An antibody facing this site on a bacterial DUF4242 domain-containing protein had to cover nonpolar side chains scattered among acids and bases of a surface built from helices, loops and strands. The chemical problem was to exclude water from the former without leaving the latter short of polar partners.

The target sequence was: MPRYVVERDLPDAGKLSSSDLQGISQKSCDVLEQLGPKVQWVESYVTDDKVYCVYISPDETLIRKHAELGEFPVTSIKEVKTIIDPTTAE

The starting antibody Fv was: VH: EVQLVESGGGLVQPKGSLKLSCAASGFTFSDSLMNWVRQAPGKGLEWVARINDEIVNYATYYADSVKDRFTISRDDSQSMLYLQMNNLKTEDTAMYYCVRTTVEENDSGLYPMMKYWGQGTLVTVSA VL: DIQMTQSTSSLSASLGDRVTISCRASQDVIIYLNWYQQKPDGTVKVLIYYISTLDSGVPSRFSGSGSGTDYSLTISNLEQEDIATYFCQQTFKRPYTFGGGTKLEIK

Computed backbone of the complex, before any changes:
Amino acid sequence: MPRYVVERDLPDAGKLSSSDLQGISQKSCDVLEQLGPKVQWVESYVTDDKVYCVYISPDETLIRKHAELGEFPVTSIKEVKTIIDPTTAE
Amino acid sequence: EVQLVESGGGLVQPKGSLKLSCAASGFTFSDSLMNWVRQAPGKGLEWVARINDEIVNYATYYADSVKDRFTISRDDSQSMLYLQMNNLKTEDTAMYYCVRTTVEENDSGLYPMMKYWGQGTLVTVSA
Amino acid sequence: DIQMTQSTSSLSASLGDRVTISCRASQDVIIYLNWYQQKPDGTVKVLIYYISTLDSGVPSRFSGSGSGTDYSLTISNLEQEDIATYFCQQTFKRPYTFGGGTKLEIK
Repeated sequence: MPRYVVERDLPDAGKLSSSDLQGISQKSCDVLEQLGPKVQWVESYVTDDKVYCVYISPDETLIRKHAELGEFPVTSIKEVKTIIDPTTAE
Repeated sequence: EVQLVESGGGLVQPKGSLKLSCAASGFTFSDSLMNWVRQAPGKGLEWVARINDEIVNYATYYADSVKDRFTISRDDSQSMLYLQMNNLKTEDTAMYYCVRTTVEENDSGLYPMMKYWGQGTLVTVSA
Repeated sequence: DIQMTQSTSSLSASLGDRVTISCRASQDVIIYLNWYQQKPDGTVKVLIYYISTLDSGVPSRFSGSGSGTDYSLTISNLEQEDIATYFCQQTFKRPYTFGGGTKLEIK
């Protein structure tokens, strides 16, 4: 099942409170419950001004629908072609 | 050209019922997320209801002020959105707008928003 | 519910003026803040979405800013066609609530 990295511009994302982060997470989870198990949210990386979200989905269409249903802006959607880590050097 | 044309408004007594319609054209209605928004005379805008598309089994959402009295529905084959309004109250007097949520895609990304609005249909609830 | 407050219900300004319309949310709405224009004939269109992004075809004299609970819409170099009522809206949590509106008139 393909992975996707979804980039979101979110000014001052690194300063969001735990209450703000809970709200954003709940907004996403509510949409994922509607879409069903085909789309899985793995995790998100919150940086100073950007959030990078990792999803598992059969295609990009469901990622776009997730954004539409939840009214989440999206800067880019990229399909992960491969994953590397220190063991790849061996 | 995207067009949304509301109809079915009129004068109705309290506790009465009315069904609003919105005819949609110029886009693929079955893929669209649809809303009703109302505006009482001299007041601001109030979101009323939302119906999603078939991919999420037409999930619906309502403002607390209308929950259990209003029912949003759609007919994708006819490209029609409906609002069944029951047990009407004087505070339901408003212009009712049919509104399409769409995704604006540009060089900066994807932006979902309530972009396309109809002209509205007036509902007056008075004794 | 998240309440949206536009403390100024009516505003008069002259052609060419810079006008700022304020909107306050009862809690942080993060980036989920839009602005709508309602013309005197009742026609509604989106101007700005997600705080500061202008919709296609909206003149560059419109701009949006803010964060947390405090947001504003600015119109530089006011023109006759800008006579309208302006509404903010949050889309962070349902129900998606609007401000009460600010009616802009030309002196």

All structures and binding outcomes here were computed predictions, untested by experiment. Numbering runs sequentially along each chain, and residues not marked heavy or light belong to the target. Each round was built on the best design so far, the baseline.

The first round combined heavy G109K + light I30W + light T91D, and the variant was predicted to bind far less tightly than the starting baseline. Light I30 had rested against L10, L16, D20 and I24, the backbone of light T91 had hydrogen-bonded to K27, and heavy G109 had grazed V74 and T75. The variant could not be placed reliably on the target. Crowding by tryptophan was plausible, but no single substitution could be blamed, and all were discarded.

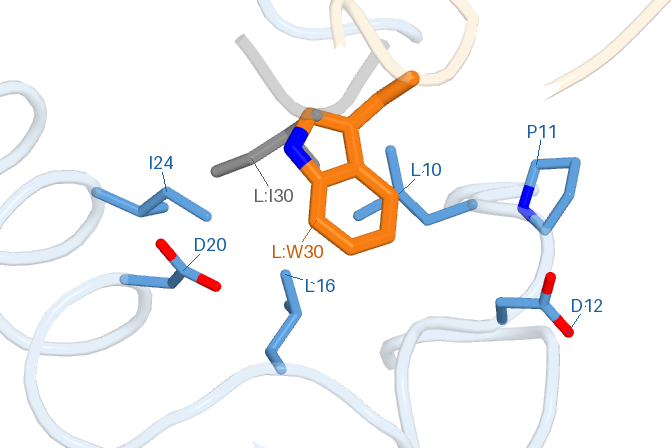
Light I30W, with the old side chain in gray, the new one in orange, and target residues including L10, L16, D20 and I24 in blue. Dashes in these pictures mark polar contacts in a single prediction; only those that persist from model to model count as bonds in the text.

In the second round, the computed effect of heavy I55V on binding was about neutral. Isoleucine at this CDR-H2 position had touched L62 and K65, whereas valine, one carbon smaller, reached only K65. The L62 contact therefore appeared to contribute little. The baseline kept its isoleucine.

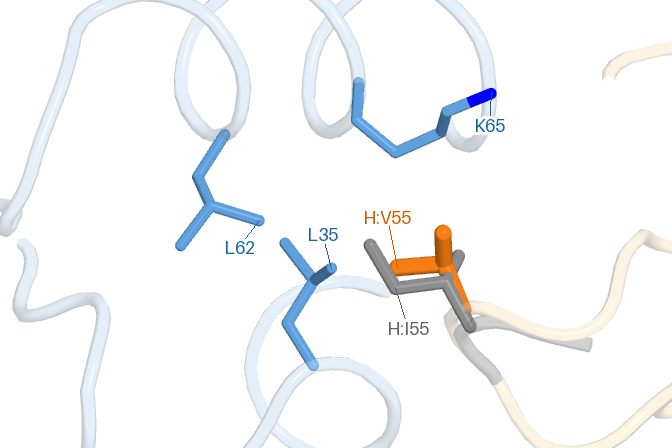
Heavy I55V beside target L35, L62 and K65.

With light Y96W in the third round, the modelled association deteriorated. Both rings lay against E71 from CDR-L3, and the variant even added contacts from light Y32 to E71 and from light F92 to K27. The contacts did not explain the decline, and tyrosine was retained.

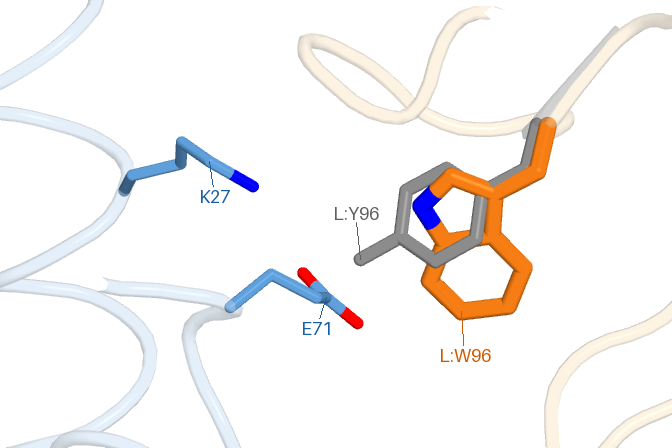
Light Y96W with target K27 and E71.

The fourth round swapped in heavy M113F + light D28K + light R94F, leaving a stronger predicted binder. In CDR-L1, light D28 had held its carboxylate close to that of D20, and lysine turned this like-charge encounter into a salt bridge. Neither new phenylalanine made steady contact with the target; nor had heavy M113, while light R94 had only brushed L69. Elsewhere, light Y32 gained packing and a hydrogen bond at E71, and heavy P112 lost contact with F72. Charge reversal was the most apparent explanation, although it was never tested alone. All three substitutions entered the baseline.

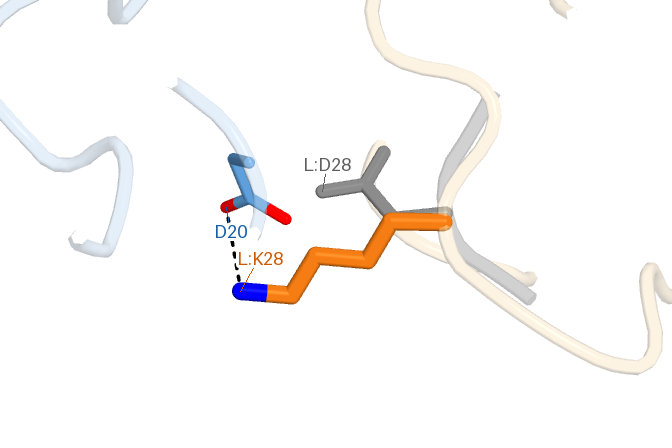
Light D28K next to target D20.

With heavy L110R in place in the fifth round, the target was predicted to be engaged better than by the baseline. This CDR-H3 residue kept its backbone-to-backbone hydrogen bond with V74, but exchanged packing on R64 for an apparently unfavorable approach of positive charges. Meanwhile, hydrogen bonds formed from heavy N52 to Q34, as in the starting design, and from the heavy S108 backbone to T75. The benefit may thus have been indirect, since the local contacts did not account for it. Arginine was carried forward.

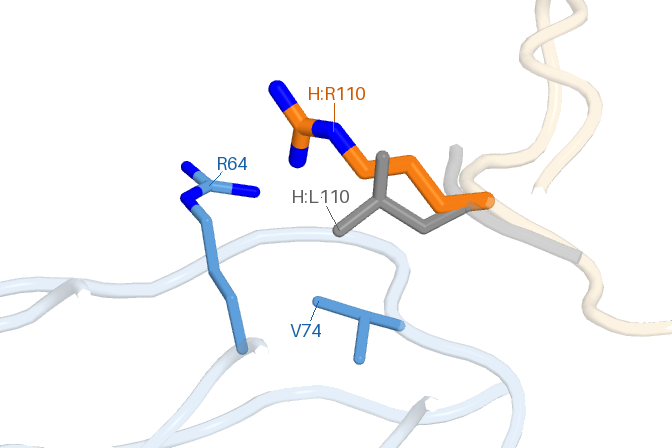
Heavy L110R with target R64 and V74.

The sixth round concerned light I30M, and predicted binding worsened sharply. Methionine retained L16 and I24 but gave up the isoleucine's contacts with L10 and D20, and heavy D53 ceased to pack against K65. Hydrophobicity alone seemed insufficient here: a compact, branched side chain probably fitted this patch better than a flexible, linear one. The baseline stood.

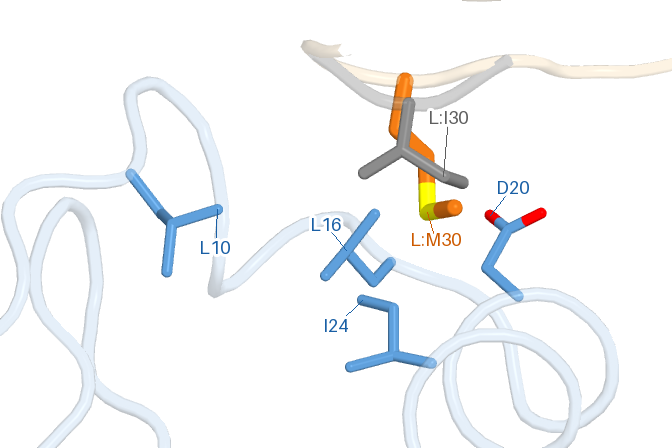
Light I30M among target L10, L16, D20 and I24.

Taken alone in the seventh round, heavy Y111H was expected to bind less tightly than the baseline. Tyrosine in CDR-H3 had lain against P73, which the smaller, more polar imidazole scarcely reached. Hydrogen bonds from heavy N52 to Q34 and from light Y32 to the E71 backbone also disappeared, although light T91 gained one to E71. Proline rings pack well on broad aromatic faces, which may explain the preference for tyrosine. Histidine was not adopted.

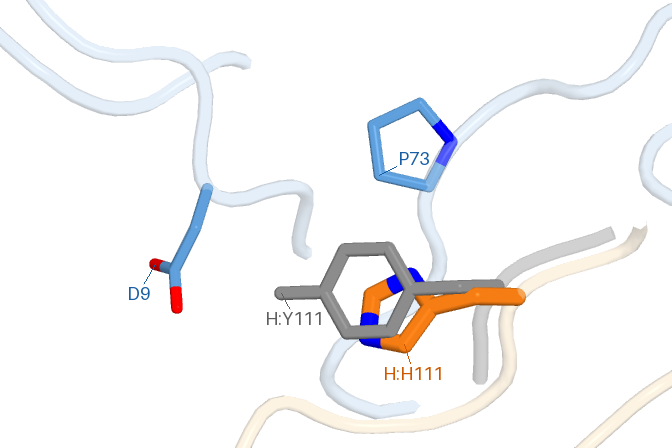
Heavy Y111H near target D9 and P73.

In the eighth round, the computed effect of heavy G109V + light Y32Q + light Y96N was a large reduction in binding. Light Q32 preserved the hydrogen bond to the E71 backbone and added one to K27, but lacked the tyrosine's packing on both residues. Light N96 lost the packing and hydrogen bond that its predecessor by then made with E71. Heavy V109 reached T75 and light T91 engaged E71, while hydrogen bonds from heavy R50 to L69 and heavy S108 to T75 vanished. Removing aromatic cover around E71 was a likely cost, though the effects could not be separated. The set was dropped.

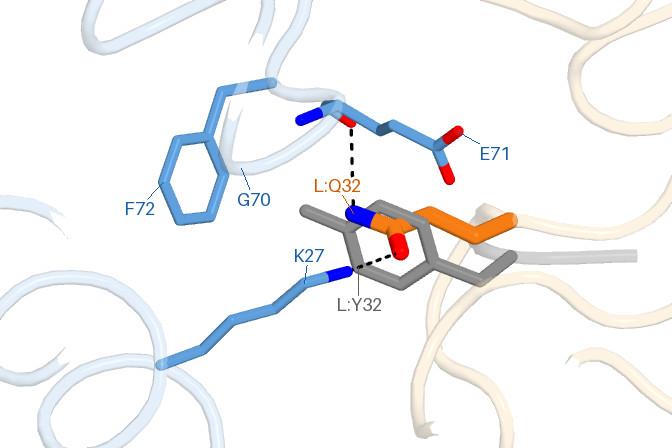
Light Y32Q with target K27, G70, E71 and F72.

With heavy I55A + heavy V56L + heavy R110W in the ninth round, the modelled association deteriorated greatly. Alanine no longer reached L62 or K65, and leucine kept L35 and L69 but lost Q34. Tryptophan spread over R64, A67 and V74 with the backbone hydrogen bond intact. At E71, light Y32 lost its hold while light T91 gained a hydrogen bond. Losses in CDR-H2 may have outweighed the new packing, but tryptophan itself could not be judged from this combination. None was kept.

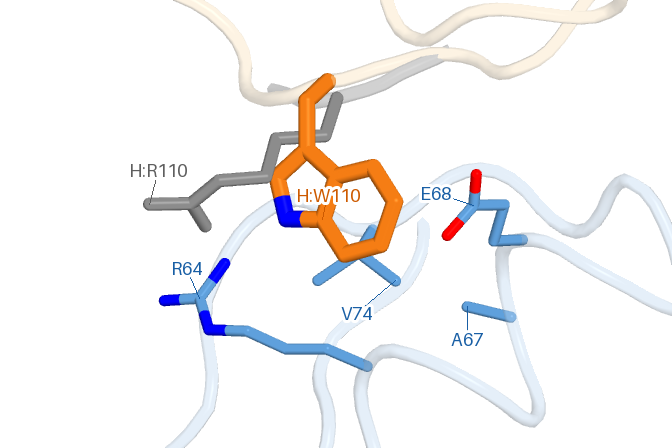
Heavy R110W beside target R64, A67, E68 and V74.

Swapping in heavy L33M + heavy R50S + heavy P112G in the tenth round left a much weaker predicted binder. In the baseline, heavy L33 had touched E68 and L69, heavy P112 had touched E68 and E71, and heavy R50 had formed a salt bridge with E71 and a hydrogen bond to the L69 backbone. No dependable bound arrangement emerged for the variant. Serine removed a complementary charge and glycine probably loosened CDR-H3, either of which could have contributed. The baseline was unchanged.

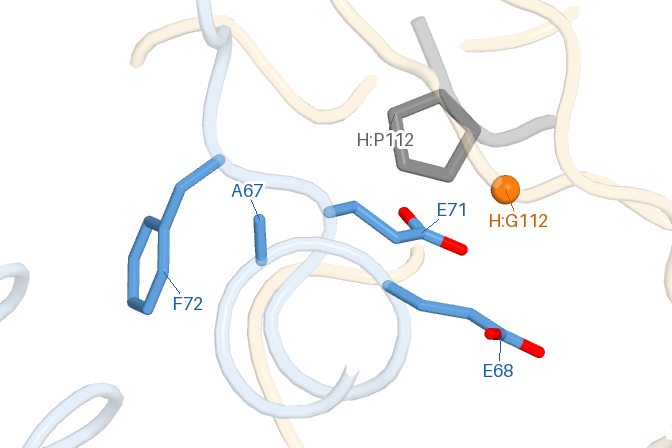
Heavy P112G with target A67, E68, E71 and F72.

With heavy V56N in place in the eleventh round, predicted engagement was far worse than in the baseline. Valine had nestled among Q34, L35 and L69, whereas the variant's position on the target was too uncertain to assign contacts. Because asparagine is similar in size, polarity was the likelier cause: an amide buried against leucines gives up water without receiving hydrogen bonds in return. Valine stayed.

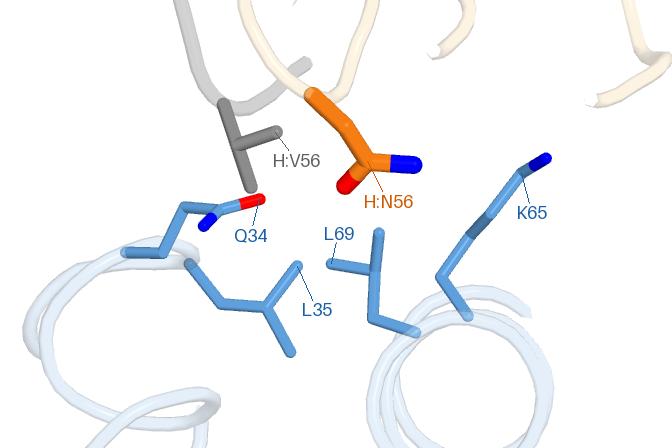
Heavy V56N among target Q34, L35, K65 and L69.

The twelfth round examined heavy D53E, and computed binding worsened. Aspartate in CDR-H2 had both packed against K65 and formed a salt bridge with it. Glutamate kept only the bridge, and its longer chain brought negative charge near E68. K65 also lost its contacts with heavy I55 and the heavy D31 backbone. Placement of the charge appeared to matter, and aspartate remained.

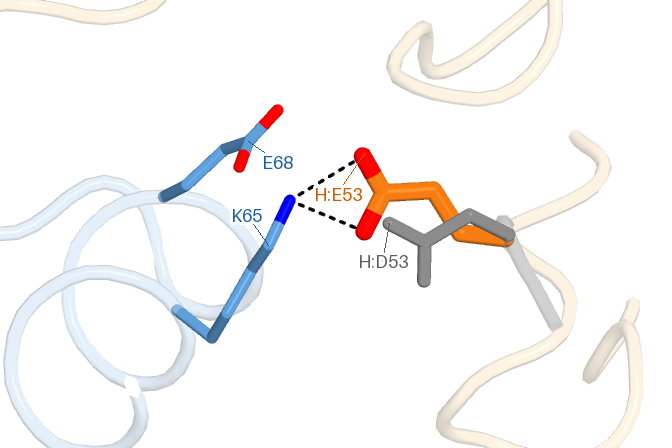
Heavy D53E with target K65 and E68.

The heavy D53N variant of the thirteenth round was predicted to bind far less tightly than the baseline. Asparagine, close to aspartate in shape but neutral, lost the salt bridge and merely skimmed K65 and L69. Hydrogen bonds from heavy D31 to K65 and heavy N52 to Q34 went too, although heavy I55 reached L35. Together with the milder decline for glutamate, this suggested that charge mattered most and length next. The substitution was set aside.

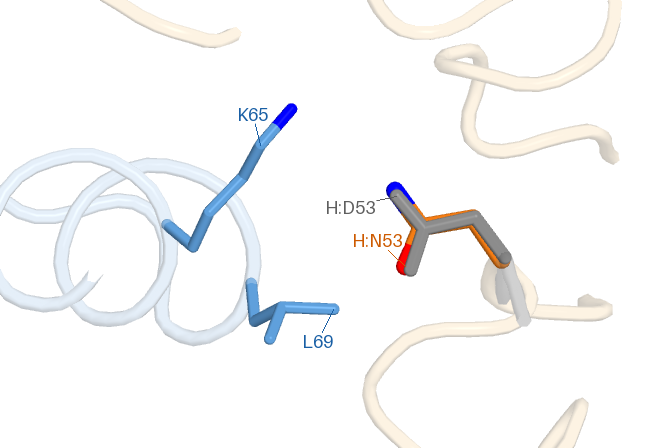
Heavy D53N near target K65 and L69.

In the fourteenth round, the computed effect of light Y32W on binding was a large improvement. Tyrosine had packed on K27 and E71. Tryptophan kept K27 and the hydrogen bond to the E71 backbone, while exchanging E71 packing for I24 and F72. Heavy A59 also met Q34 and light T91 hydrogen-bonded to E71, though light I30 lost L16. The indole probably suited this position because it extended to nonpolar side chains while still offering a hydrogen-bond donor. It joined the baseline.

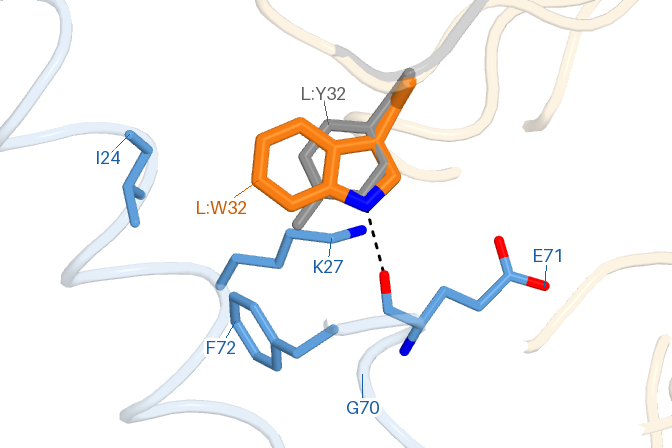
Light Y32W with target I24, K27, G70, E71 and F72.

With heavy D31I + heavy T101M + heavy G109R in the fifteenth round, the modelled association deteriorated. Heavy I31 preserved the hydrogen bond to K65, which used its backbone. Methionine turned the threonine's glancing approach to E71 into packing, and arginine, like glycine, only brushed V74. Light I30 and light Y50 gained packing on G23 and E71 respectively, but Q34 lost heavy N52 and heavy A59, and T75 lost heavy S108. These losses may have dominated, though their source was not isolated. The set was not retained.

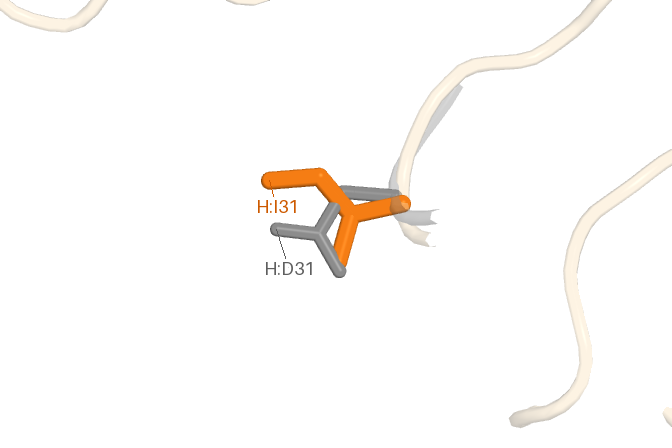
Heavy D31I, with no target residue close enough to be drawn.

The best design was that of the fourteenth round, carrying heavy L110R + heavy M113F + light D28K + light Y32W + light R94F. It was predicted to bind far better than the start, through a confidently modelled interface.

Its sequence was: VH: EVQLVESGGGLVQPKGSLKLSCAASGFTFSDSLMNWVRQAPGKGLEWVARINDEIVNYATYYADSVKDRFTISRDDSQSMLYLQMNNLKTEDTAMYYCVRTTVEENDSGRYPFMKYWGQGTLVTVSA VL: DIQMTQSTSSLSASLGDRVTISCRASQKVIIWLNWYQQKPDGTVKVLIYYISTLDSGVPSRFSGSGSGTDYSLTISNLEQEDIATYFCQQTFKFPYTFGGGTKLEIK

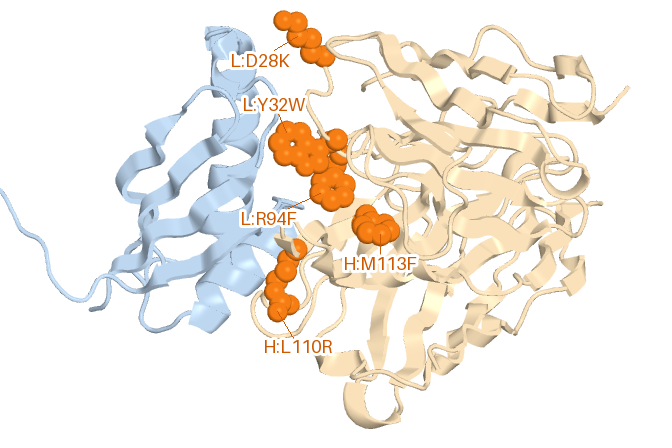
The whole final complex, with the target in pale blue, the binder in pale orange, and side chains that differ from the start as orange spheres.

On the light chain, the predictions favored tryptophan at 32 against I24, K27 and F72, branched isoleucine at 30 beside I24, and tyrosine at 96 next to E71. Lysine at light 28, opposite D20, was supported only as part of a combination. On the heavy chain, they favored a short acid at 53 for K65, nonpolar valine at 56 against L35 and L69, and tyrosine at 111 over P73. Heavy 110 bonded to V74 through its backbone and did better as arginine than leucine, while heavy 55 tolerated valine. Heavy L33, heavy R50 and heavy P112 appeared worth preserving as a group around E68, L69 and E71. The predictions disfavored polarity against the target's leucines, a neutral or lengthened partner for K65, smaller replacements for the contacting aromatics, and enlargement of the ring at light 96.